# Editing a minibinder against an ECF sigma factor

The target is an RNA polymerase sigma-70 factor (ECF subfamily) from Bacteroidota, possibly just one domain of it.

Target sequence: MDGDRHAATLLVRRTEKLVAQIVFKMLGNHPDRKDLTQDIYLKTFRYLPRFRFQCKLSTWVAQISYTTCLDHLQKYRLELITISTGDELSLGNTCSQEISGDIPDASQLLSIKERSEILEKLSTTLPPVYRTLITLFHKEELSVEEIRDITGLPVGTVKNYLFRARKVLKESLLNHYSKEDL

Starting binder: MKIKVELERNLKQGFVTVYVEVEDGGKPVGTVMVLFYFNPEELTEEVLKRFVRAAIAQALERLEKLQ

In silico complex, binder last:
């Protein structure tokens, strides 16, 4: 009835930004993004009566988002396992290939906006799971425990993946400024 | 030239990450991170070796372009 429609509208409003972030970071510019987003919400409403309130509703919807995207990527990549070494997952043509630099404070010479744009661009070179974790932790400011609940990755694994992703991003950032300053 | 390879498997989520670190003359040249999906029931040692070889080849190709 009208109460159910209002609750559904409120649910979508409260979750749409997080769902969009997860879908975009997992799939990038993949043409299936809109279809998967629709599928995520269909699953959400189908299973909503079984939700046990053991976590935030937004966390639960994010979990459905992550697993739906992960399942899609697994099916897609299984058909291309020996040839596609993550090309779809590394949407930029640039993987990190940094030389650790002695470039001090180059990032402090740029405006916050310019640095954020460069880091966002560089983050697209990470594999989907890794860039999704970076976004959930740094942009959405979720705890590692909330990320565990969303992704099903143990806290130790979340921390390890974040550490590795940050290392790659740092090397990419240093390489970027080394080229530009010459 | 020295190549260090680290491999981490995530069997629950069906992917393998290969980290390829390249050094030349004792100095770091770069690190390439490559992720491969697999069906857990079909992951064999031969498939895993293919992932590692593909990641190494990709890393070397990318780093040669930087020269």
């Amino acid at each position: 009835m009208d109460g159910d429609r209002h609750a559904a509208t409120l649910l979508v409003r409260r979750t749409e930004k997080l769902v969009a972030q997860i879908v975009f970071k997992m799939l990038g510019n993949h043409p299936d993004r809109k279809d998967l987003t629709q599928d995520i919400y269909l699953k959400t409403f189908r299973y909503l009566p079984r939700f046990r309130f053991q976590c935030k509703l937004s966390t639960w919807v994010a979990q459905i988002s992550y697993t739906t995207c992960l399942d899609h990527l697994q099916k897609y990549r299984l058909e291309l396992i020996t040839i596609s070494t993550g090309d779809e997952l590394s949407l930029g043509n640039t993987c990190s290939q940094e030389i650790s630099g002695d470039i001090p404070d180059a990032s402090q010479l740029l405006s916050i906006k310019e640095r954020s744009e460069i880091l966002e661009k560089l983050s697209t070179t990470l594999p989907p799971v890794y860039r999704t974790l970076i976004t959930l932790f740094h942009k959405e400011e979720l705890s590692v425990e909330e990320i565990r609940d969303i992704t099903g990755l143990p806290v130790g694994t979340v921390k390890n993946y974040l550490f590795r992703a940050r290392k790659v991003l740092k090397e990419s950032l240093l390489n970027h400024y080394s080229k530009e300053d010459l | 030239m020295k190549i260090k390879v680290e491999l981490e498997r995530n069997l629950k989520q069906g992917f393998v990450t290969v980290y390829v670190e390249v050094e030349d003359g004792g100095k770091p040249v770069g690190t390439v991170m490559v992720l491969f999906y697999f069906n857990p029931e079909e992951l064999t040692e031969e498939v895993l070796k293919r992932f590692v070889r593909a990641a190494i080849a990709q890393a070397l190709e990318r780093l040669e372009k930087l020269q």

Every structure and every effect on binding described here comes from computation, not from experiment.

## The binder's sheet near target Y130 and Y161

Problem: What happens with Y to F at position 19 and M to K at position 33, on the binder's second and third strands?

Solution: The pair is expected to hurt greatly, so the starting binder remains the working design. Binder Y19 hydrogen-bonds to target Y130 and rests against R164, while binder M33 lies against target P127, Y130, R164 and V168. The variant has no reliable pose. Losing a hydroxyl and putting a positive charge on a largely nonpolar patch could both matter, and their effects cannot be separated.

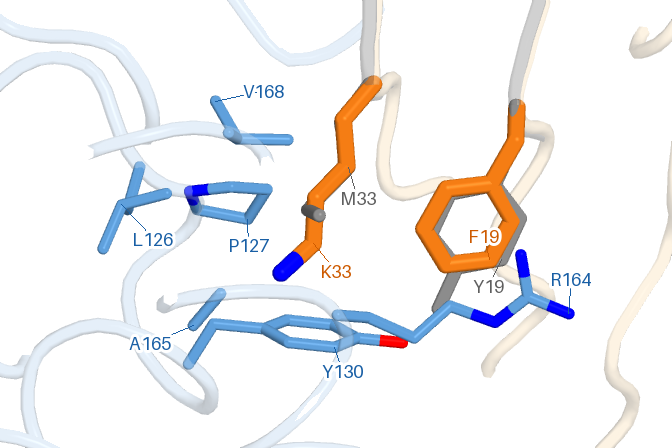
Y to F at position 19 and M to K at position 33, overlaid on the earlier pose near target P127, Y130, R164 and V168, with old side chains gray, new ones orange and target residues blue. Each close-up shows one of several predicted models, with close polar atoms joined by dashes; the text goes by what most predictions agree on, which may be fewer bonds.

Problem: How does L to F at position 35, on the third strand, fare?

Solution: It is expected to hurt and is dropped. Binder L35 sits against target P127 and Y130, and the phenylalanine adds V129. The binder shifts, however, gaining contacts at target T85 and G86 while its Y37 leaves target R77. The larger ring may fit only by displacing its neighbors.

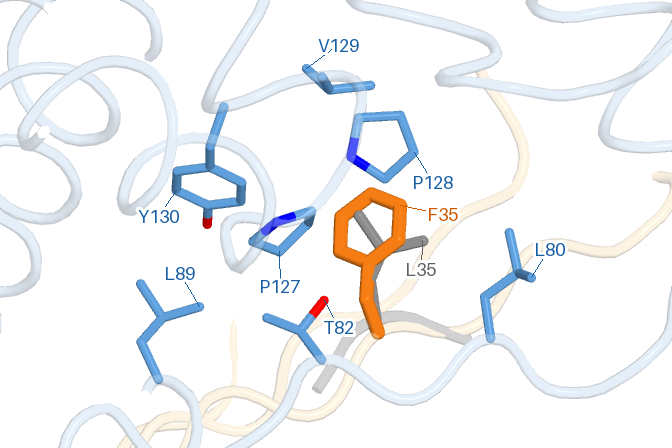
L to F at position 35, with target P127, V129 and Y130.

Problem: What does N to Y at position 10, on the first strand, do?

Solution: This edit is expected to hurt badly and is not kept. Binder N10 hydrogen-bonds to target Y161, and with tyrosine there the complex cannot be modelled with confidence. A bulky ring probably cannot reproduce the small amide's bond.

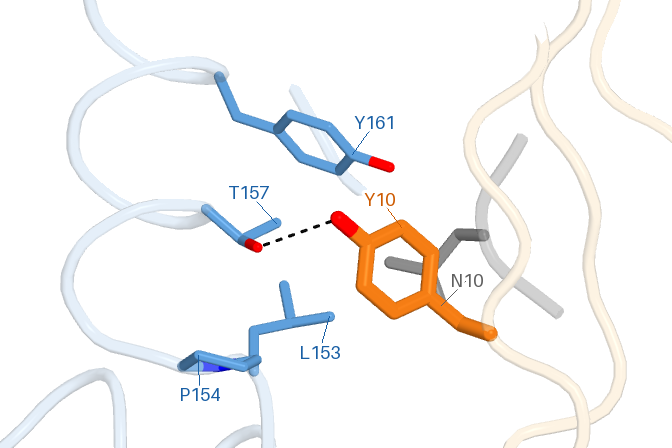
N to Y at position 10, with target L153, T157 and Y161.

Problem: What follows from Y to D at position 19?

Solution: It is expected to hurt severely, and the binder keeps Y19. An aspartate might pair with target R164, yet no dependable pose emerges. It probably lacks both the tyrosine's reach to target Y130 and its broad surface against R164.

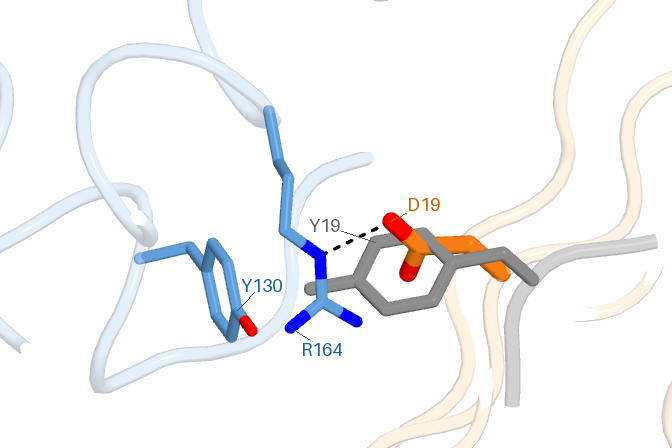
Y to D at position 19, with target Y130 and R164.

## The third strand and the sheet's margins

Problem: What is the effect of F to Y at position 36, on the third strand?

Solution: It is expected to help, and the variant becomes the working design. Binder F36 has no consistent contact with the target, and the tyrosine only grazes target N93. The pose moves, but these contacts do not explain the gain.

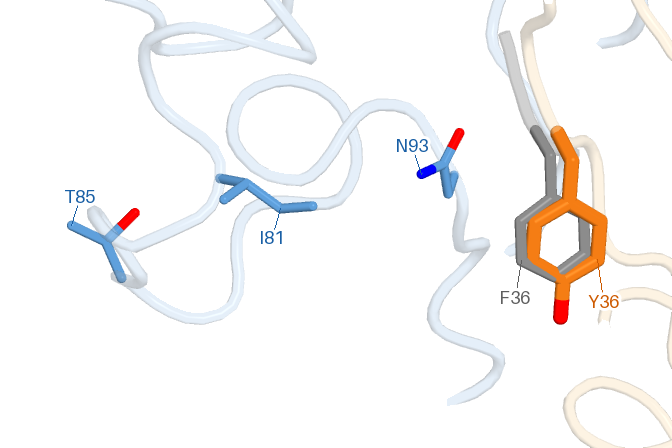
F to Y at position 36, with target I81, T85 and N93.

Problem: How about V to S at position 34, on the same strand?

Solution: The serine is expected to hurt, so the valine stays. Binder V34 just brushes target C95, whereas S34 brushes N93 and P127 in an altered pose. The backbone hydrogen bond with target Q74 passes from binder Q13 to F38. Valine favors strands more than serine does, so the cost may lie in a less steady sheet.

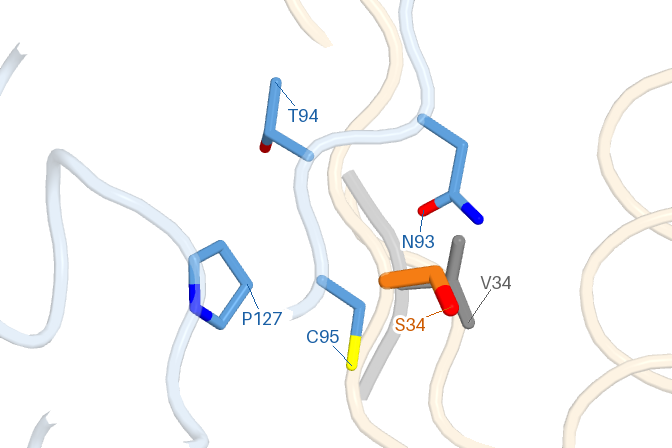
V to S at position 34, with target N93, C95 and P127.

Problem: What comes of E to D at position 8, on the first strand, together with F to R at position 38, in a loop?

Solution: Together they are expected to help, and both enter the working design. Binder E8 has a hydrogen bond to target N160 and a salt bridge to R164, while the shorter D8 only skims Y161 and R164. Binder F38 has no lasting contact, but R38 lies along target Q74, K75 and L78.

The binder also resettles. Its T17 meets target Y161, its Y19 bonds to K167, and its V32 replaces M33 against P127. Binder Q13 stops leaning on target Y66, and binder T31 loses its bond to E171. The new seating may be the benefit, though neither edit can be credited alone.

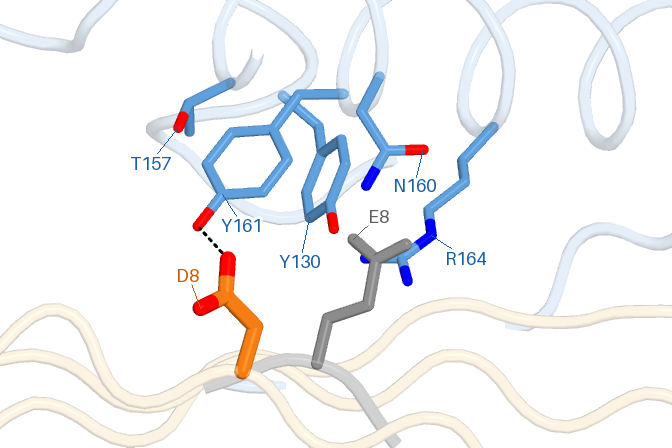
E to D at position 8, with target N160, Y161 and R164.

Problem: What happens on going back, with Y to F at position 36?

Solution: This is expected to make no real difference, and Y36 is retained. In the present pose, binder Y36 nestles among target L70, L73, Q74, R77, P128 and V129, and hydrogen-bonds to the V129 backbone. Phenylalanine keeps the packing without that bond, while binder R50 gains a bond to the target G86 backbone. The ring now seems to matter more than its hydroxyl.

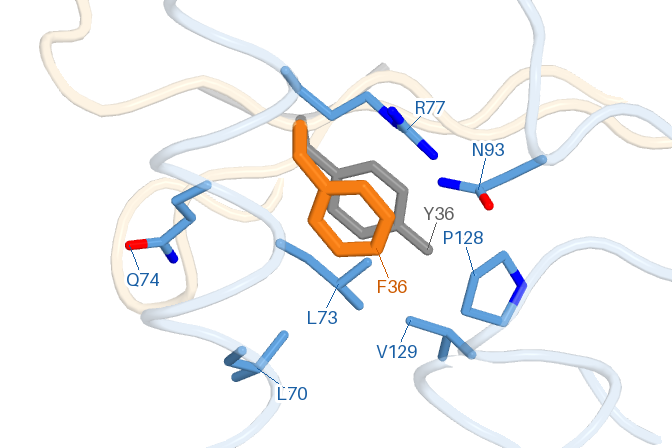
Y to F at position 36, with target L70, L73, Q74, R77, P128 and V129.

## Around target K167 and I81

Problem: How does the binder respond to E to K at position 21, on the second strand?

Solution: The charge reversal is expected to hurt a great deal and is discarded. Binder E21 forms a salt bridge with target K167, whereas K21 puts like charges close together. The pose shifts, and binder Y19 trades its bond to K167 for contact with target V168. Repulsion is the likely cause.

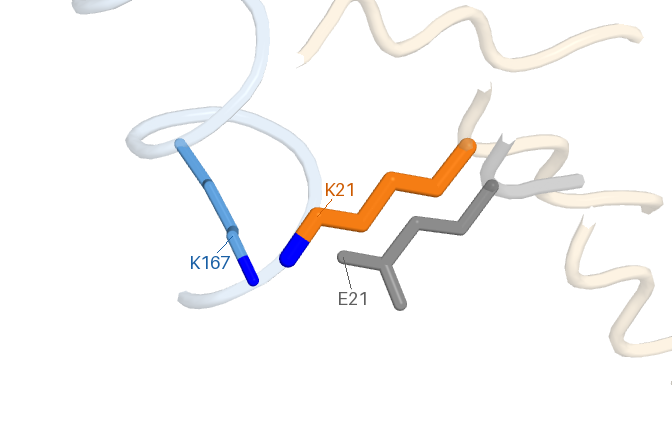
E to K at position 21, with target K167.

Problem: What does L to F at position 35 do in the current working design?

Solution: Here it is expected to hurt heavily, and the leucine stays. Binder L35 now rests on target I81, but F35 finds no stable partner, and binder F51 meets I81 instead. Binder T17 loses its bond to target Y130, and binder Y36 loses touch with P128. In both settings, the extra bulk appears to disturb neighboring contacts.

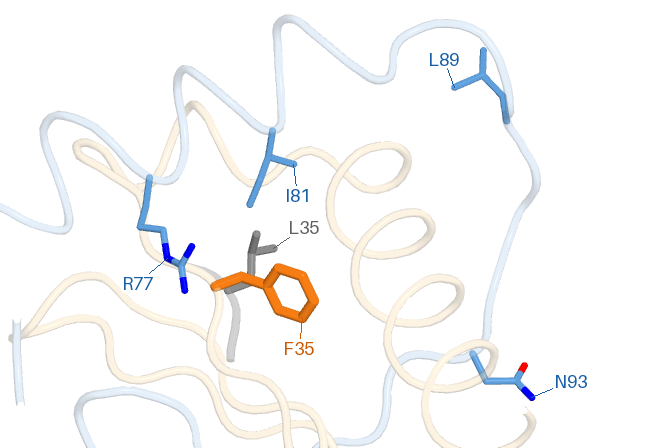
L to F at position 35, with target R77, I81 and L89.

Problem: What results from G to R at position 30, on the third strand?

Solution: The arginine is expected to hurt and is not carried forward. Binder G30 makes only glancing contact with target V168. R30 lies against K167 and V168 and forms a salt bridge with target E171, but it also brings positive charge close to K167. Elsewhere, binder V32 gains target V168 and binder R38 leaves K75. Repulsion may outweigh the added contacts.

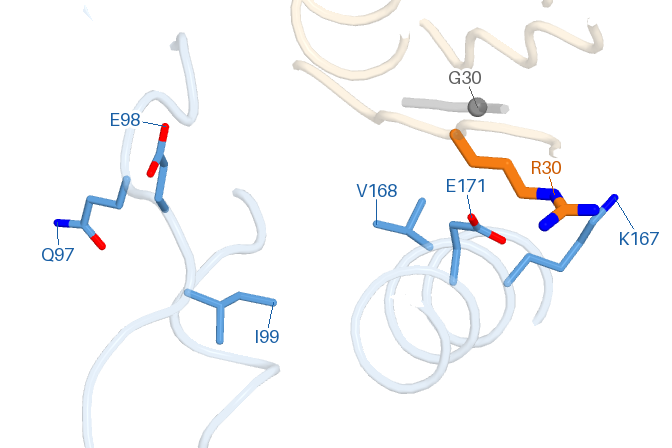
G to R at position 30, with target K167, V168 and E171.

Problem: And E to D at position 21?

Solution: Even with the charge preserved, this is expected to hurt, so E21 remains. The salt bridge to target K167 survives, but binder Y19 swaps its bond with K167 for one with target Y130, and binder T17 leaves Y161. Glutamate's length may let it reach the lysine without disturbing these neighbors.

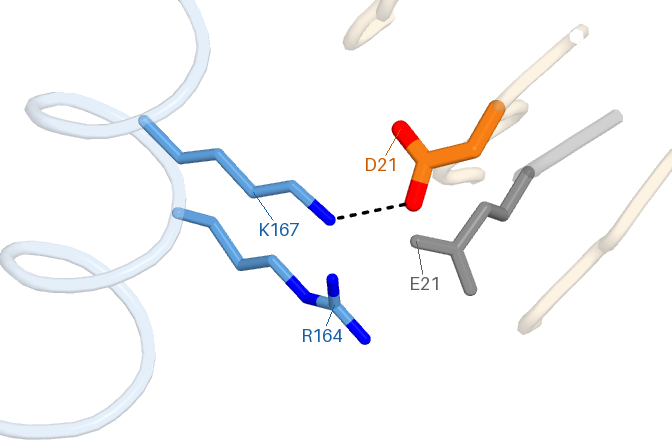
E to D at position 21, with target R164 and K167.

## Near target Q74 and L153

Problem: What does Y to F at position 37, on the third strand, bring?

Solution: Removing this hydroxyl is expected to help, and the variant is the new working design. Either ring makes only faint contact with target Q74. Elsewhere, binder G14 gains a backbone hydrogen bond with Q74 and binder F15 settles against target L153, while binder Q13 gives up target Y66, L70 and the T151 backbone. The benefit seems indirect, perhaps from a rearrangement around the Q13 loop.

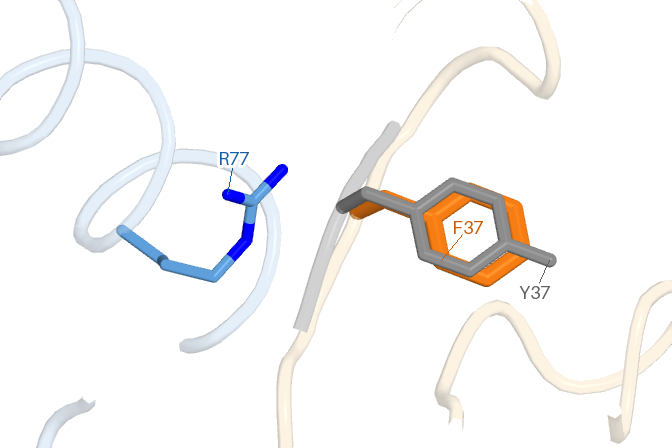
Y to F at position 37, with target R77.

Problem: How do D to E at position 8 and Q to H at position 13, in that loop, fare together?

Solution: The combination is expected to hurt, and neither edit is kept. In the working design, binder D8 bonds to and lies against target Y161, and has a salt bridge to R164. E8 keeps the Y161 contacts but loses the bridge. Like Q13, binder H13 contacts target Q74 and L153, and it adds packing and a hydrogen bond at G152. The lost bridge is a plausible cause, but neither edit is tested alone.

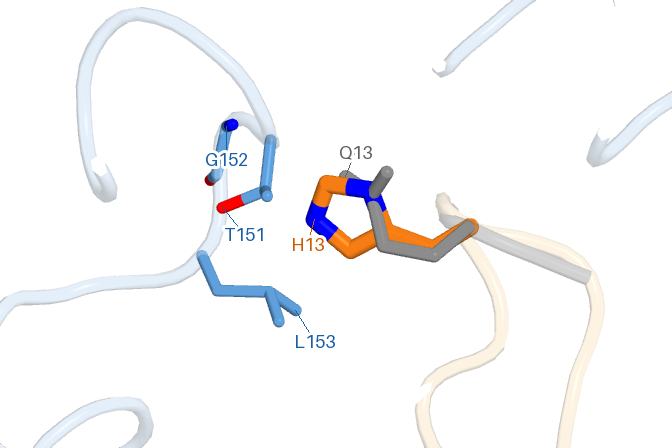
Q to H at position 13, with target T151, G152 and L153.

## Against target R164

Problem: What is the outcome of Y to L at position 19?

Solution: Leucine is expected to hurt, so the working design stands. It still rests on target R164 but cannot make the tyrosine's hydrogen bond to K167. Binder D8, N10 and G14 also lose their links to target R164, Y161 and Q74 respectively, although binder E6 and Q13 gain contacts. Taken together, the variants at position 19 suggest a need for a large side chain with a polar tip.

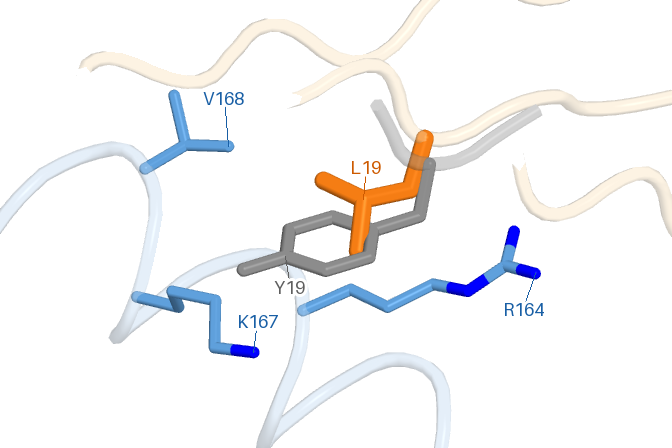
Y to L at position 19, with target R164, K167 and V168.

Problem: What about V to L at position 32, on the third strand?

Solution: This is expected to hurt greatly and is set aside. Binder V32 fits against target P127, Y130 and R164, and with leucine no trustworthy pose is found. The space probably suits a compact side chain too closely to admit a longer one.

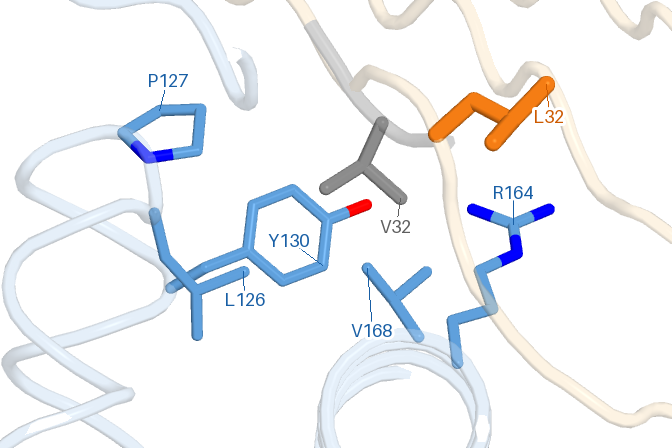
V to L at position 32, overlaid on the earlier pose near target P127, Y130 and R164.

## The whole interface

The best design carries E to D at position 8, F to Y at position 36, Y to F at position 37 and F to R at position 38. It is expected to bind far better than the starting binder, and its modelled interface is a confident one.

Final binder: MKIKVELDRNLKQGFVTVYVEVEDGGKPVGTVMVLYFRNPEELTEEVLKRFVRAAIAQALERLEKLQ

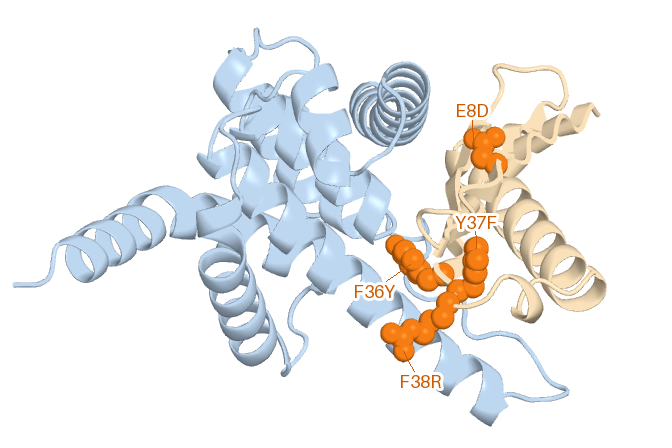
The final complex, with the target pale blue, the binder pale orange and the side chains that differ from the start as orange spheres.

The predictions favor a binder sheet with compact nonpolar residues, V32 and V34, over target P127 and Y130, and an aromatic ring at binder position 36 among target L70, L73, R77 and V129. Tyrosine and phenylalanine serve about equally there, while phenylalanine is preferred at binder position 37. Binder F15 and T17 cover target Y161, and binder R38, introduced only alongside D8, lies against target Q74 and K75.

Target R164 and K167 are met by acids, binder E6, D8 and E21, with glutamate preferred to aspartate at position 21. Binder Y19 supplies both packing and a hydrogen bond to this pair, and the small amide of binder N10 suits target Y161. The binder's helix adds contacts through R50, F51, Q58, R62 and L66, though no variant tests them.

The predictions argue against positive charge near target K167, extra bulk at binder positions 10, 32 and 35, serine at binder position 34, and shorter side chains in place of binder Y19.